# Mutations in a minibinder against the ferric uptake regulation protein

A loop phenylalanine stood out at the binding site on the ferric uptake regulation protein from Bacillota, lying where the strands and helix of an 83-residue minibinder converged. Every structure and effect described here came from computational prediction, and none was measured.

Target sequence: MENILSQVGKKLRESDYKLTPQREEILRVLIENQDKHLSAEEILGLVKEKSPEIGLATVYRTLEILYSLGLVHCMDFGDGRKRYEFELLESKSHQHHHLICLNCGKIEEIEEDLLEELEREVYKNKGFVVTNHQLKIYGFCRNCAPKKEGEI

Starting binder sequence: GPPPARVVVTILLPRDGRARVNVMVTREGKVVQIVIDVAPARHVLRALRAAYFLAVQEQAATTRPRAPLYYRMDEDGELRRLN

Here is the predicted structure of the unmutated complex.
């Protein structure tokens, strides 16, 4: 935790931002929930448990700053609400691929490198070298899987 | 030599037969994020390949996006920019 906060603080200062106490609380929620896909409202709900004065505008502003620095990414999960996940820029050398259940949150790691062919193609076709990759697939585990279409 | 590139791929497979593919490429402090909405989800691998190559292409460009680039892949596998 403290090492990650130090790295983020450095990144912020390099771009003329500050890791204010409110931004730190938001960041702590993101880091503590890095295996989840939180909306800004969900982040606000968790942050308010410790810092009730923080408003949604502060959460959005902080997320915008962190996105601009590559420290979060966002994705809409089909309901029109953006979801955010903390991304560590300087990860360890190997990253496992994760399967994450949207219903129960179960995380499984897979050994197959499903991105390997794409990495070869971009190197072959564009000379682009990928040195670190991570794959996350959000779906439903066996216990939470929906029935096939027509099985409703 | 060329600086290292970090790639994060996120694939969302909700219950409704659609998919969303997200590719984020960070290189030399430049962040590029491509998001493709896919309907139907059977095109998810086609969308992944498209998003991956688009992200690499945008990394080579001189522009620095401040937000994800959003696309849609329709039932015929055709890609259209949304923003």
């Amino acid at each position: 935790m403290e090492n990650i906060l130090s790295q983020v603080g450095k990144k912020l200062r390099e771009s003329d931002y500050k890791l204010t106490p409110q931004r730190e609380e938001i960041l702590r929620v993101l880091i503590e929930n890095q295996d989840k896909h939180l909306s800004a409202e969900e982040i606000l709900g968790l942050v308010k448990e410790k810092s009730p004065e923080i408003g949604l505008a502060t959460v959005y502003r902080t997320l915008e700053i962190l996105y601009s620095l590559g420290l979060v990414h966002c994705m809409d999960f089909g309901d029109g609400r953006k979801r955010y996940e903390f991304e560590l820029l300087e990860s360890k050398s190997h990253q496992h691929h994760h399967l994450i259940c949207l219903n129960c949150g179960k995380i499984e790691e897979i050994e197959e490198d499903l991105l390997e062919e794409l990495e070869r193609e971009v190197y072959k076709n564009k000379g682009f070298v990928v040195t670190n990759h991570q794959l996350k697939i959000y779906g439903f585990c066996r216990n939470c899987a929906p029935k096939k279409e027509g099985e409703i | 030599g060329p600086p290292p590139a970090r790639v994060v791929v996120t694939i969302l497979l909700p219950r409704d037969g659609r998919a969303r593919v997200n590719v984020m490429v960070t290189r030399e402090g430049k962040v590029v994020q491509i998001v493709i909405d896919v309907a139907p989800a059977r095109h998810v691998l086609r969308a992944l390949r498209a998003a991956y190559f688009l992200a690499v292409q945008e990394q080579a460009a001189t522009t620095r996006p401040r937000a994800p680039l959003y696309y849609r892949m329709d039932e015929d596998g055709e890609l259209r920019r949304l923003n």

The binder's first strand paired with the target strand running from N132 to Y138, and its helix lay against target L118, E121 and V122. Each variant was compared with the template, the best design up to that point.

## I11D+A67F

Binder I11, in the first strand, packed against target L135 and I137, while loop residue A67 grazed target Y67. I11D+A67F left the binder's predicted hold looser than the template's, and was dropped. D11 lost that packing and the backbone hydrogen bond to target K136, and F67 found no stable partner. A carboxylate probably suited the hydrophobic patch poorly, although the two mutations were not separated.

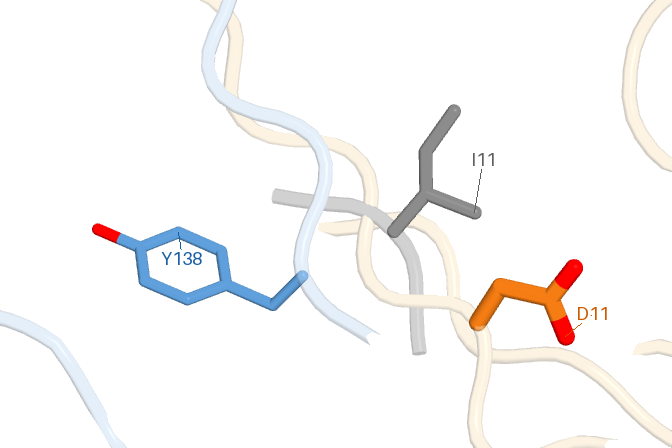
I11D beside target Y138, with the old binder laid onto the new pose, the old side chain gray, the new one orange and the target blue. The close-ups each come from a single predicted structure, whose polar contacts are dashed; a bond that most other predictions lack is treated as absent in the text.

## R66H+P68V

In the binder's loop, R66 brushed target Y67 and P68 rested against it. Predicted binding after R66H+P68V was about the same, and the template stayed. H66 contacted target Y67 and S68 and hydrogen-bonded to the tyrosine's backbone, but V68 scarcely reached that residue and binder Q33 lost its hydrogen bond to it. Gains and losses may have cancelled.

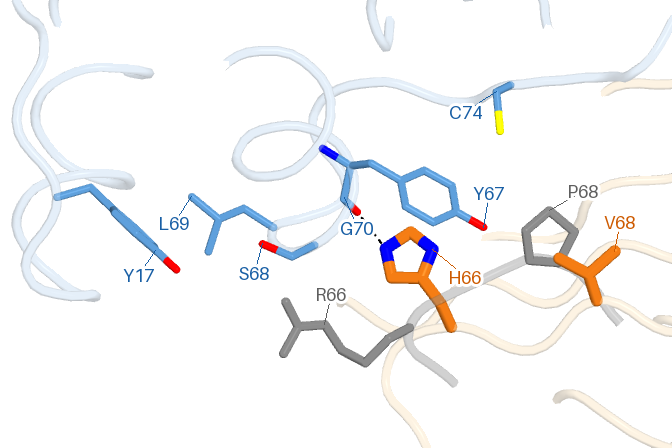
R66H+P68V with target Y67, S68, L69 and G70.

## P2Y+R15M

Binder loop residue P2 lightly touched target V129. R15, in another loop, lay against target F140 and P146 and hydrogen-bonded to the C144 backbone. With P2Y+R15M, computed binding came out about equal to the template's, and neither was kept. Y2 packed against V129, while M15 retained the arginine's packing without its hydrogen bond, suggesting that a charge was not essential there.

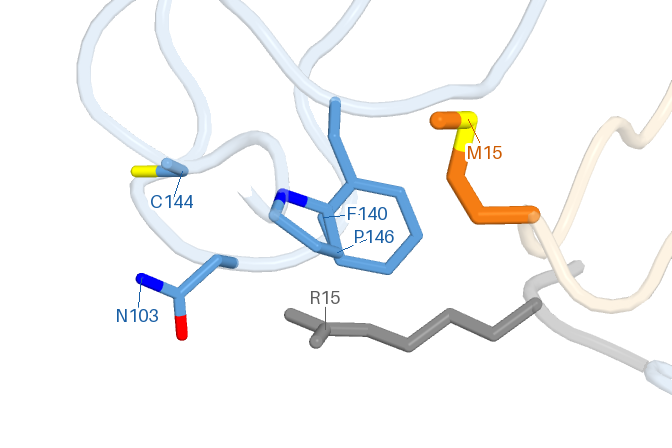
R15M with target F140, C144 and P146.

## L13I+F53L

Binder L13, just past the first strand, made a backbone hydrogen bond with target Y138, and helix residue F53 covered target E121 and V122. L13I+F53L seemed to leave predicted affinity where it was, so the template stood. I13 kept the bond, as expected of a backbone interaction. L53 made only faint contact, perhaps offset by new packing of binder L48 and Y52 against target L115.

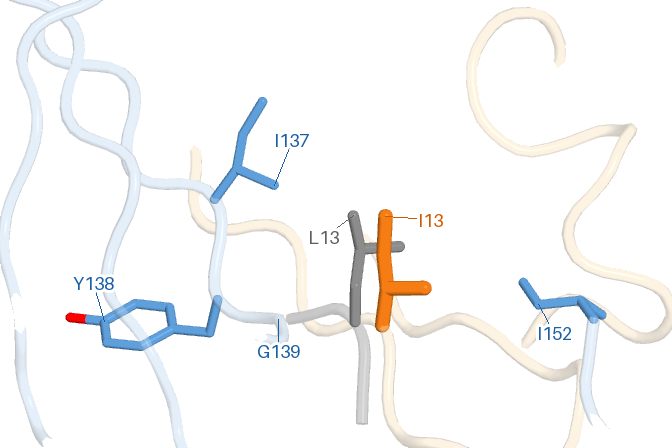
L13I with target I137, Y138 and G139.

## V8F+P68T

Binder V8, in the first strand, contacted target E87, and P68 leaned on target Y67. V8F+P68T left the modelled hold on the target much as it was, and was not retained. The larger F8 also reached target H73, Q134 and K136, and T68 hydrogen-bonded to Y67. These added contacts did not explain the lack of gain.

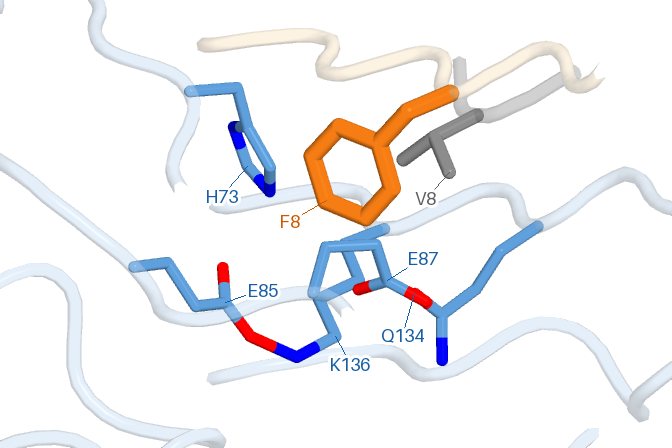
V8F with target H73, E87, Q134 and K136.

## P4Y+V7L

Binder loop residue P4 sat against target T131, while strand residue V7 touched target V130 and paired through its backbone with N132 and Q134. Computed binding after P4Y+V7L was essentially unchanged, as was the template. Y4 stayed on T131 and L7 extended to target E119 and H133, but binder A5 lost its backbone bond to N132. The extra packing may have come at some cost to strand pairing.

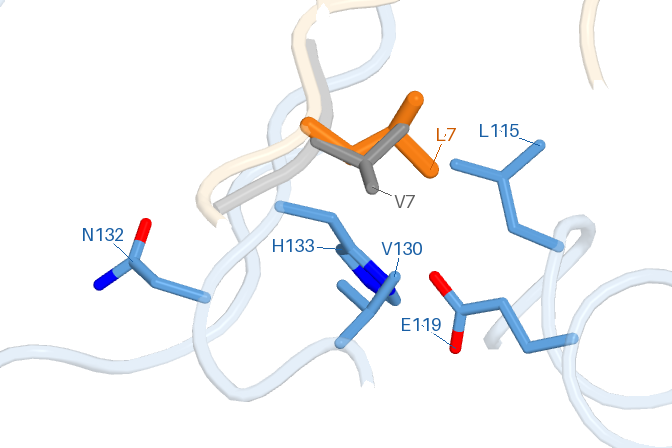
V7L with target E119, V130, N132 and H133.

## A5I+L48Y

Binder A5 began the first strand against target F128, and helix residue L48 met target L118. With A5I+L48Y, predicted binding came out weaker than for the template, and both were discarded. I5 kept the alanine's contacts and Y48 added target L115, but binder R27 came away from F128. Crowding by either larger side chain was a possible cause.

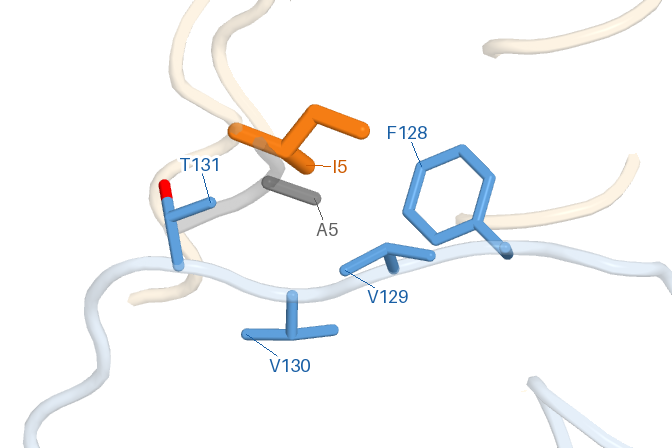
A5I with target F128, V129, V130 and T131.

## R6N+A67T

Binder R6, in the first strand, lay across target L89 and N132, and A67 only just reached target Y67. R6N+A67T appeared to leave predicted affinity higher, and this variant became the template. N6 kept the L89 contact and hydrogen-bonded to N132, while T67 hydrogen-bonded to Y67. Short polar side chains seemed well matched to these polar partners, though either mutation could have supplied the gain.

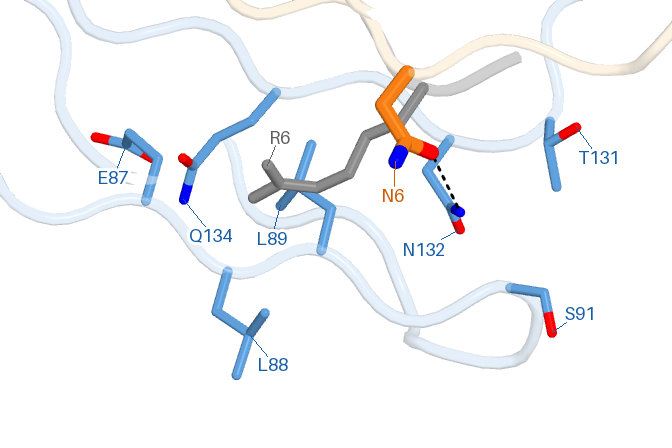
R6N with target E87, L89, N132 and Q134.

## V8S+V9Y

On opposite faces of the binder's first strand, V8 touched target E87 and L89, and V9 touched target L115 and L135. V8S+V9Y left the computed hold about level with the template's, and was not carried forward. S8 traded packing for a hydrogen bond to E87, while Y9 kept the valine's contacts and bonded to target E119. The new bonds may have done little more than replace bonds to water.

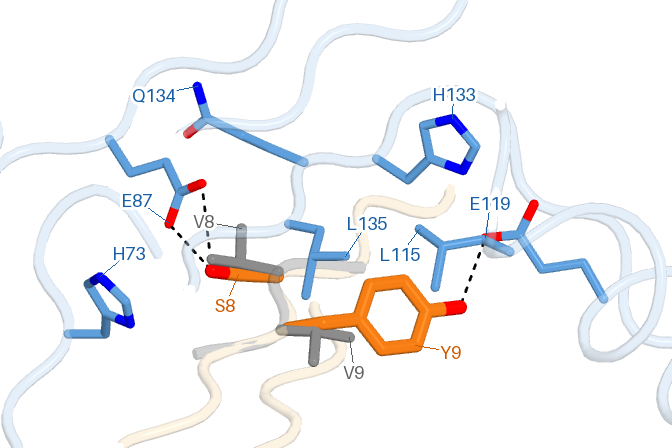
V8S+V9Y with target E87, L115, E119 and L135.

## V9E+V31L

Binder V9 faced target L115 and L135, while V31, in the third strand, skimmed target residues Y67 to G70. Predicted binding after V9E+V31L was far weaker, and the variant was rejected. E9 remained against both leucines, L31 packed against Y67, and binder L48 lost contact with target L118. Burying a charge between leucines was the likeliest cause, since the bulkier but neutral tyrosine had been tolerated, although V31L could have contributed.

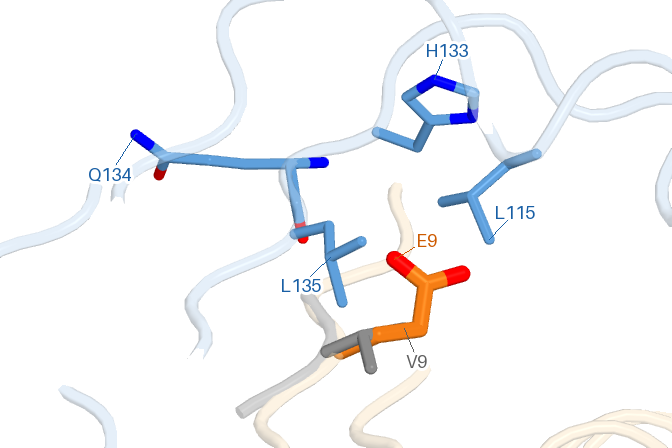
V9E with target L115, H133, Q134 and L135.

## I11Y+T67L

Binder I11 rested on target L135 and I137, and T67 hydrogen-bonded to target Y67. With I11Y+T67L, modelled binding came out weaker than for the template, which was retained. Y11 preserved strand pairing and the I137 contact but, like the earlier aspartate, lost L135. L67 had no hydroxyl to offer and hardly met the target tyrosine. Either loss could have accounted for the decline.

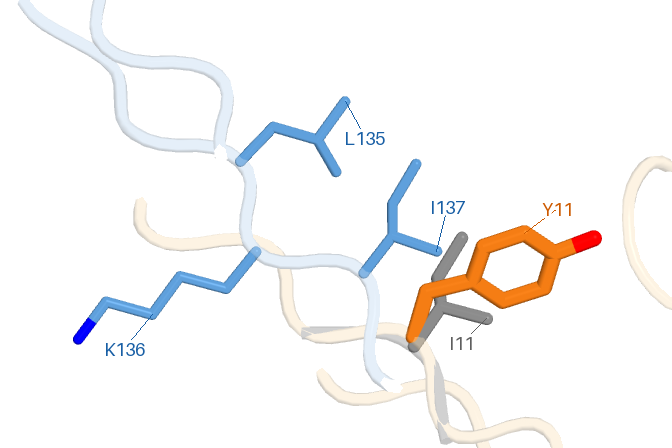
I11Y with target L135, K136 and I137.

## L48P+Q57T

In the binder's helix, L48 packed against target L118 and Q57 made glancing contact with target K126. L48P+Q57T seemed to leave predicted affinity far lower, and was dropped. The binder could not be placed reliably, so no new contacts could be assigned. Proline lacks the amide hydrogen used in helical bonding and may have distorted the helix while also removing the leucine's packing.

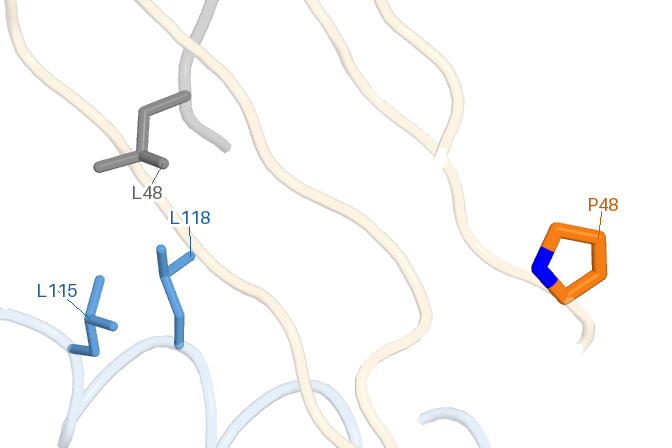
L48P with target L115 and L118, the variant laid onto the earlier design's pose.

## L48E+Y52F

Binder helix residues L48 and Y52 both contacted target L118, and Y52 also met target V122. L48E+Y52F left the predicted hold far looser than the template's, and was set aside. The modelled complex was too uncertain for its contacts to be read. A charge facing L118 was a plausible cause, though an effect of losing the tyrosine hydroxyl could not be excluded.

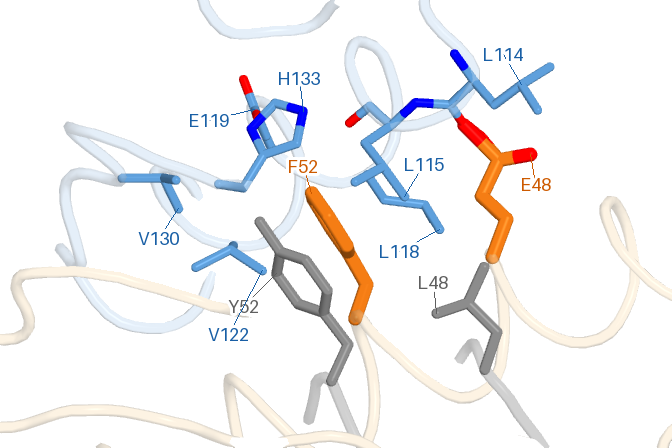
L48E+Y52F with target L115, L118, E119 and V122.

## V8F+N22S

Binder V8 lay against target E87 and L89, and N22, in the second strand, against target M75. Computed binding after V8F+N22S was stronger, and both entered the template. F8 kept the same partners, S22 largely withdrew from M75, and binder Y52 gained packing and a hydrogen bond with target E119. Because V8F had brought no gain alongside P68T, the benefit may have depended on the smaller serine or on the combination in this template.

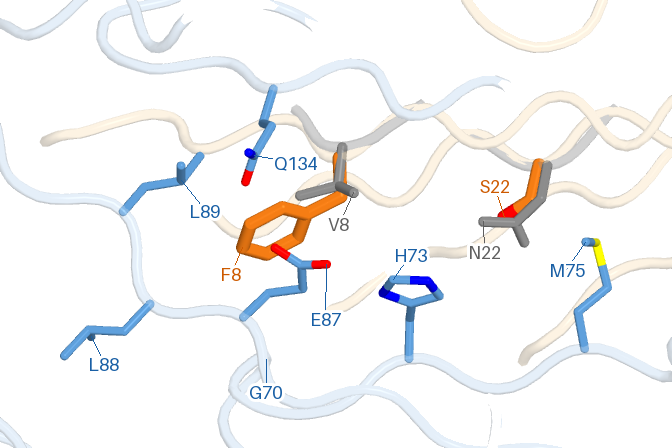
V8F+N22S with target H73, M75, E87 and L89.

## T10V+L13A

Binder T10, in the first strand, hydrogen-bonded to target H73 and packed against M75 and Y138, while binder L13 held Y138 through its backbone. With T10V+L13A, predicted binding came out stronger than for the template, and both were carried forward. V10 packed against H73, M75 and Y138, and A13 kept the backbone bond. Valine, shaped like threonine but nonpolar, may have suited this largely hydrophobic cluster better, although trimming L13 could also have helped.

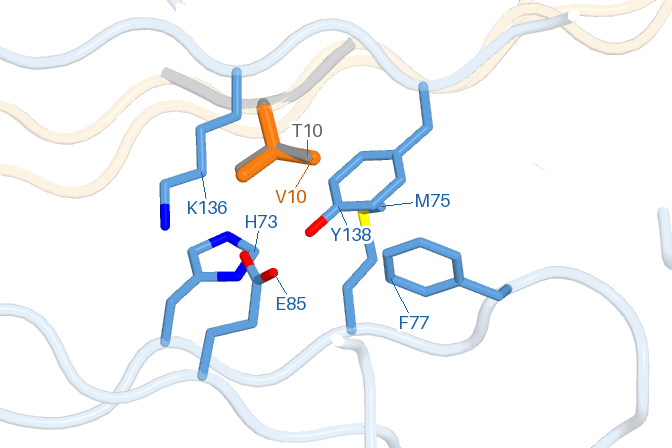
T10V with target H73, M75, F77 and Y138.

## P4T+F53H

Binder P4 now only brushed target T131, whereas F53 spread over target L118, E121, V122, N125 and K126. P4T+F53H appeared to leave computed affinity about where it was, and the template stayed. T4 contacted target E90, and H53 covered just E121 and V122 but hydrogen-bonded to E121. That bond may have made up for the narrower packing.

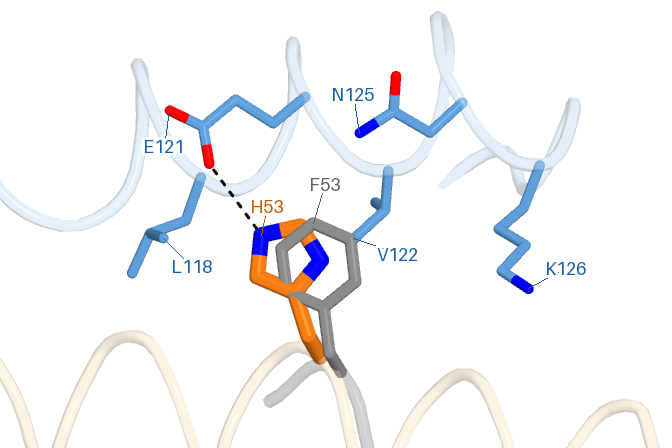
F53H with target L118, E121, V122, N125 and K126.

## N6M+V7L

Binder N6 touched target L89 and hydrogen-bonded to E90 and N132, and binder V7 sat against target V130. N6M+V7L left the modelled hold looser than the template's, and was not kept. M6 packed against target E87 and N132 without those bonds, and L7 added target H133. Since V7L had been tolerated alongside P4Y, loss of the asparagine's amide was the more likely cause.

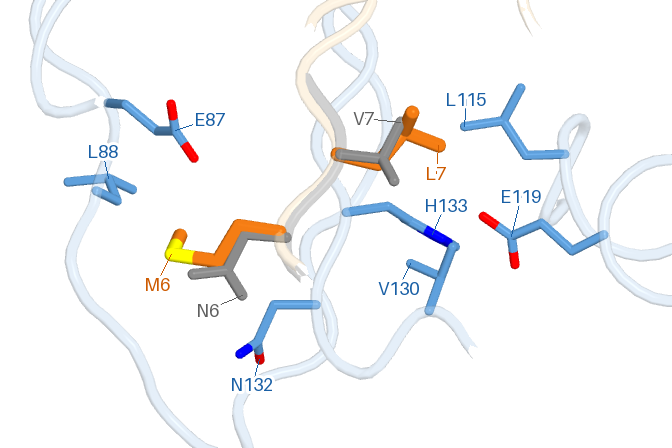
N6M+V7L with target E87, V130, N132 and H133.

## R6N+V8F+T10V+L13A+N22S+A67T

The best design combined R6N+A67T, V8F+N22S and T10V+L13A. It was predicted to bind far more strongly than the starting binder, and its interface was modelled with confidence.

Final binder sequence: GPPPANVFVVILAPRDGRARVSVMVTREGKVVQIVIDVAPARHVLRALRAAYFLAVQEQAATTRPRTPLYYRMDEDGELRRLN

In this complex, binder F8 lay against target H73, E87, Q134 and K136, and binder S22 hydrogen-bonded to target H73.

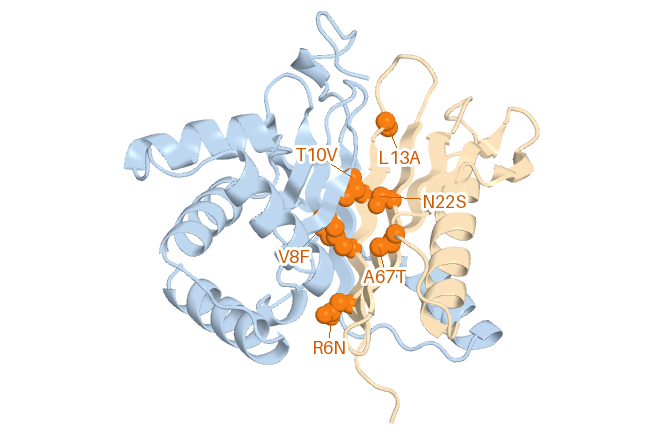
The whole final complex, with the target pale blue, the binder pale orange and the side chains that differ from the start as orange spheres.

The predictions favored a binder strand paired with target N132 to Y138 and carrying nonpolar side chains: V9 and I11 toward target L115, L135 and I137, and F8 and V10 on the face toward target H73. They also favored short hydrogen-bonding residues at binder positions 6, 22 and 67, facing target N132, H73 and Y67 respectively. On the binder's helix, the preferred arrangement set L48 and Y52 against target L118, while binder A5, V25, R27 and V56 enclosed target F128. Alanine sufficed at binder position 13, and positions 2, 4, 15, 53, 66 and 68 tolerated the replacements tried.

Because mutations came in pairs, preferences at single positions remained inferences. Within that limit, the predictions argued against acidic residues at binder positions 9, 11 and 48, proline in the helix, tyrosine at 11 or 48, and large nonpolar side chains at 6 or 67.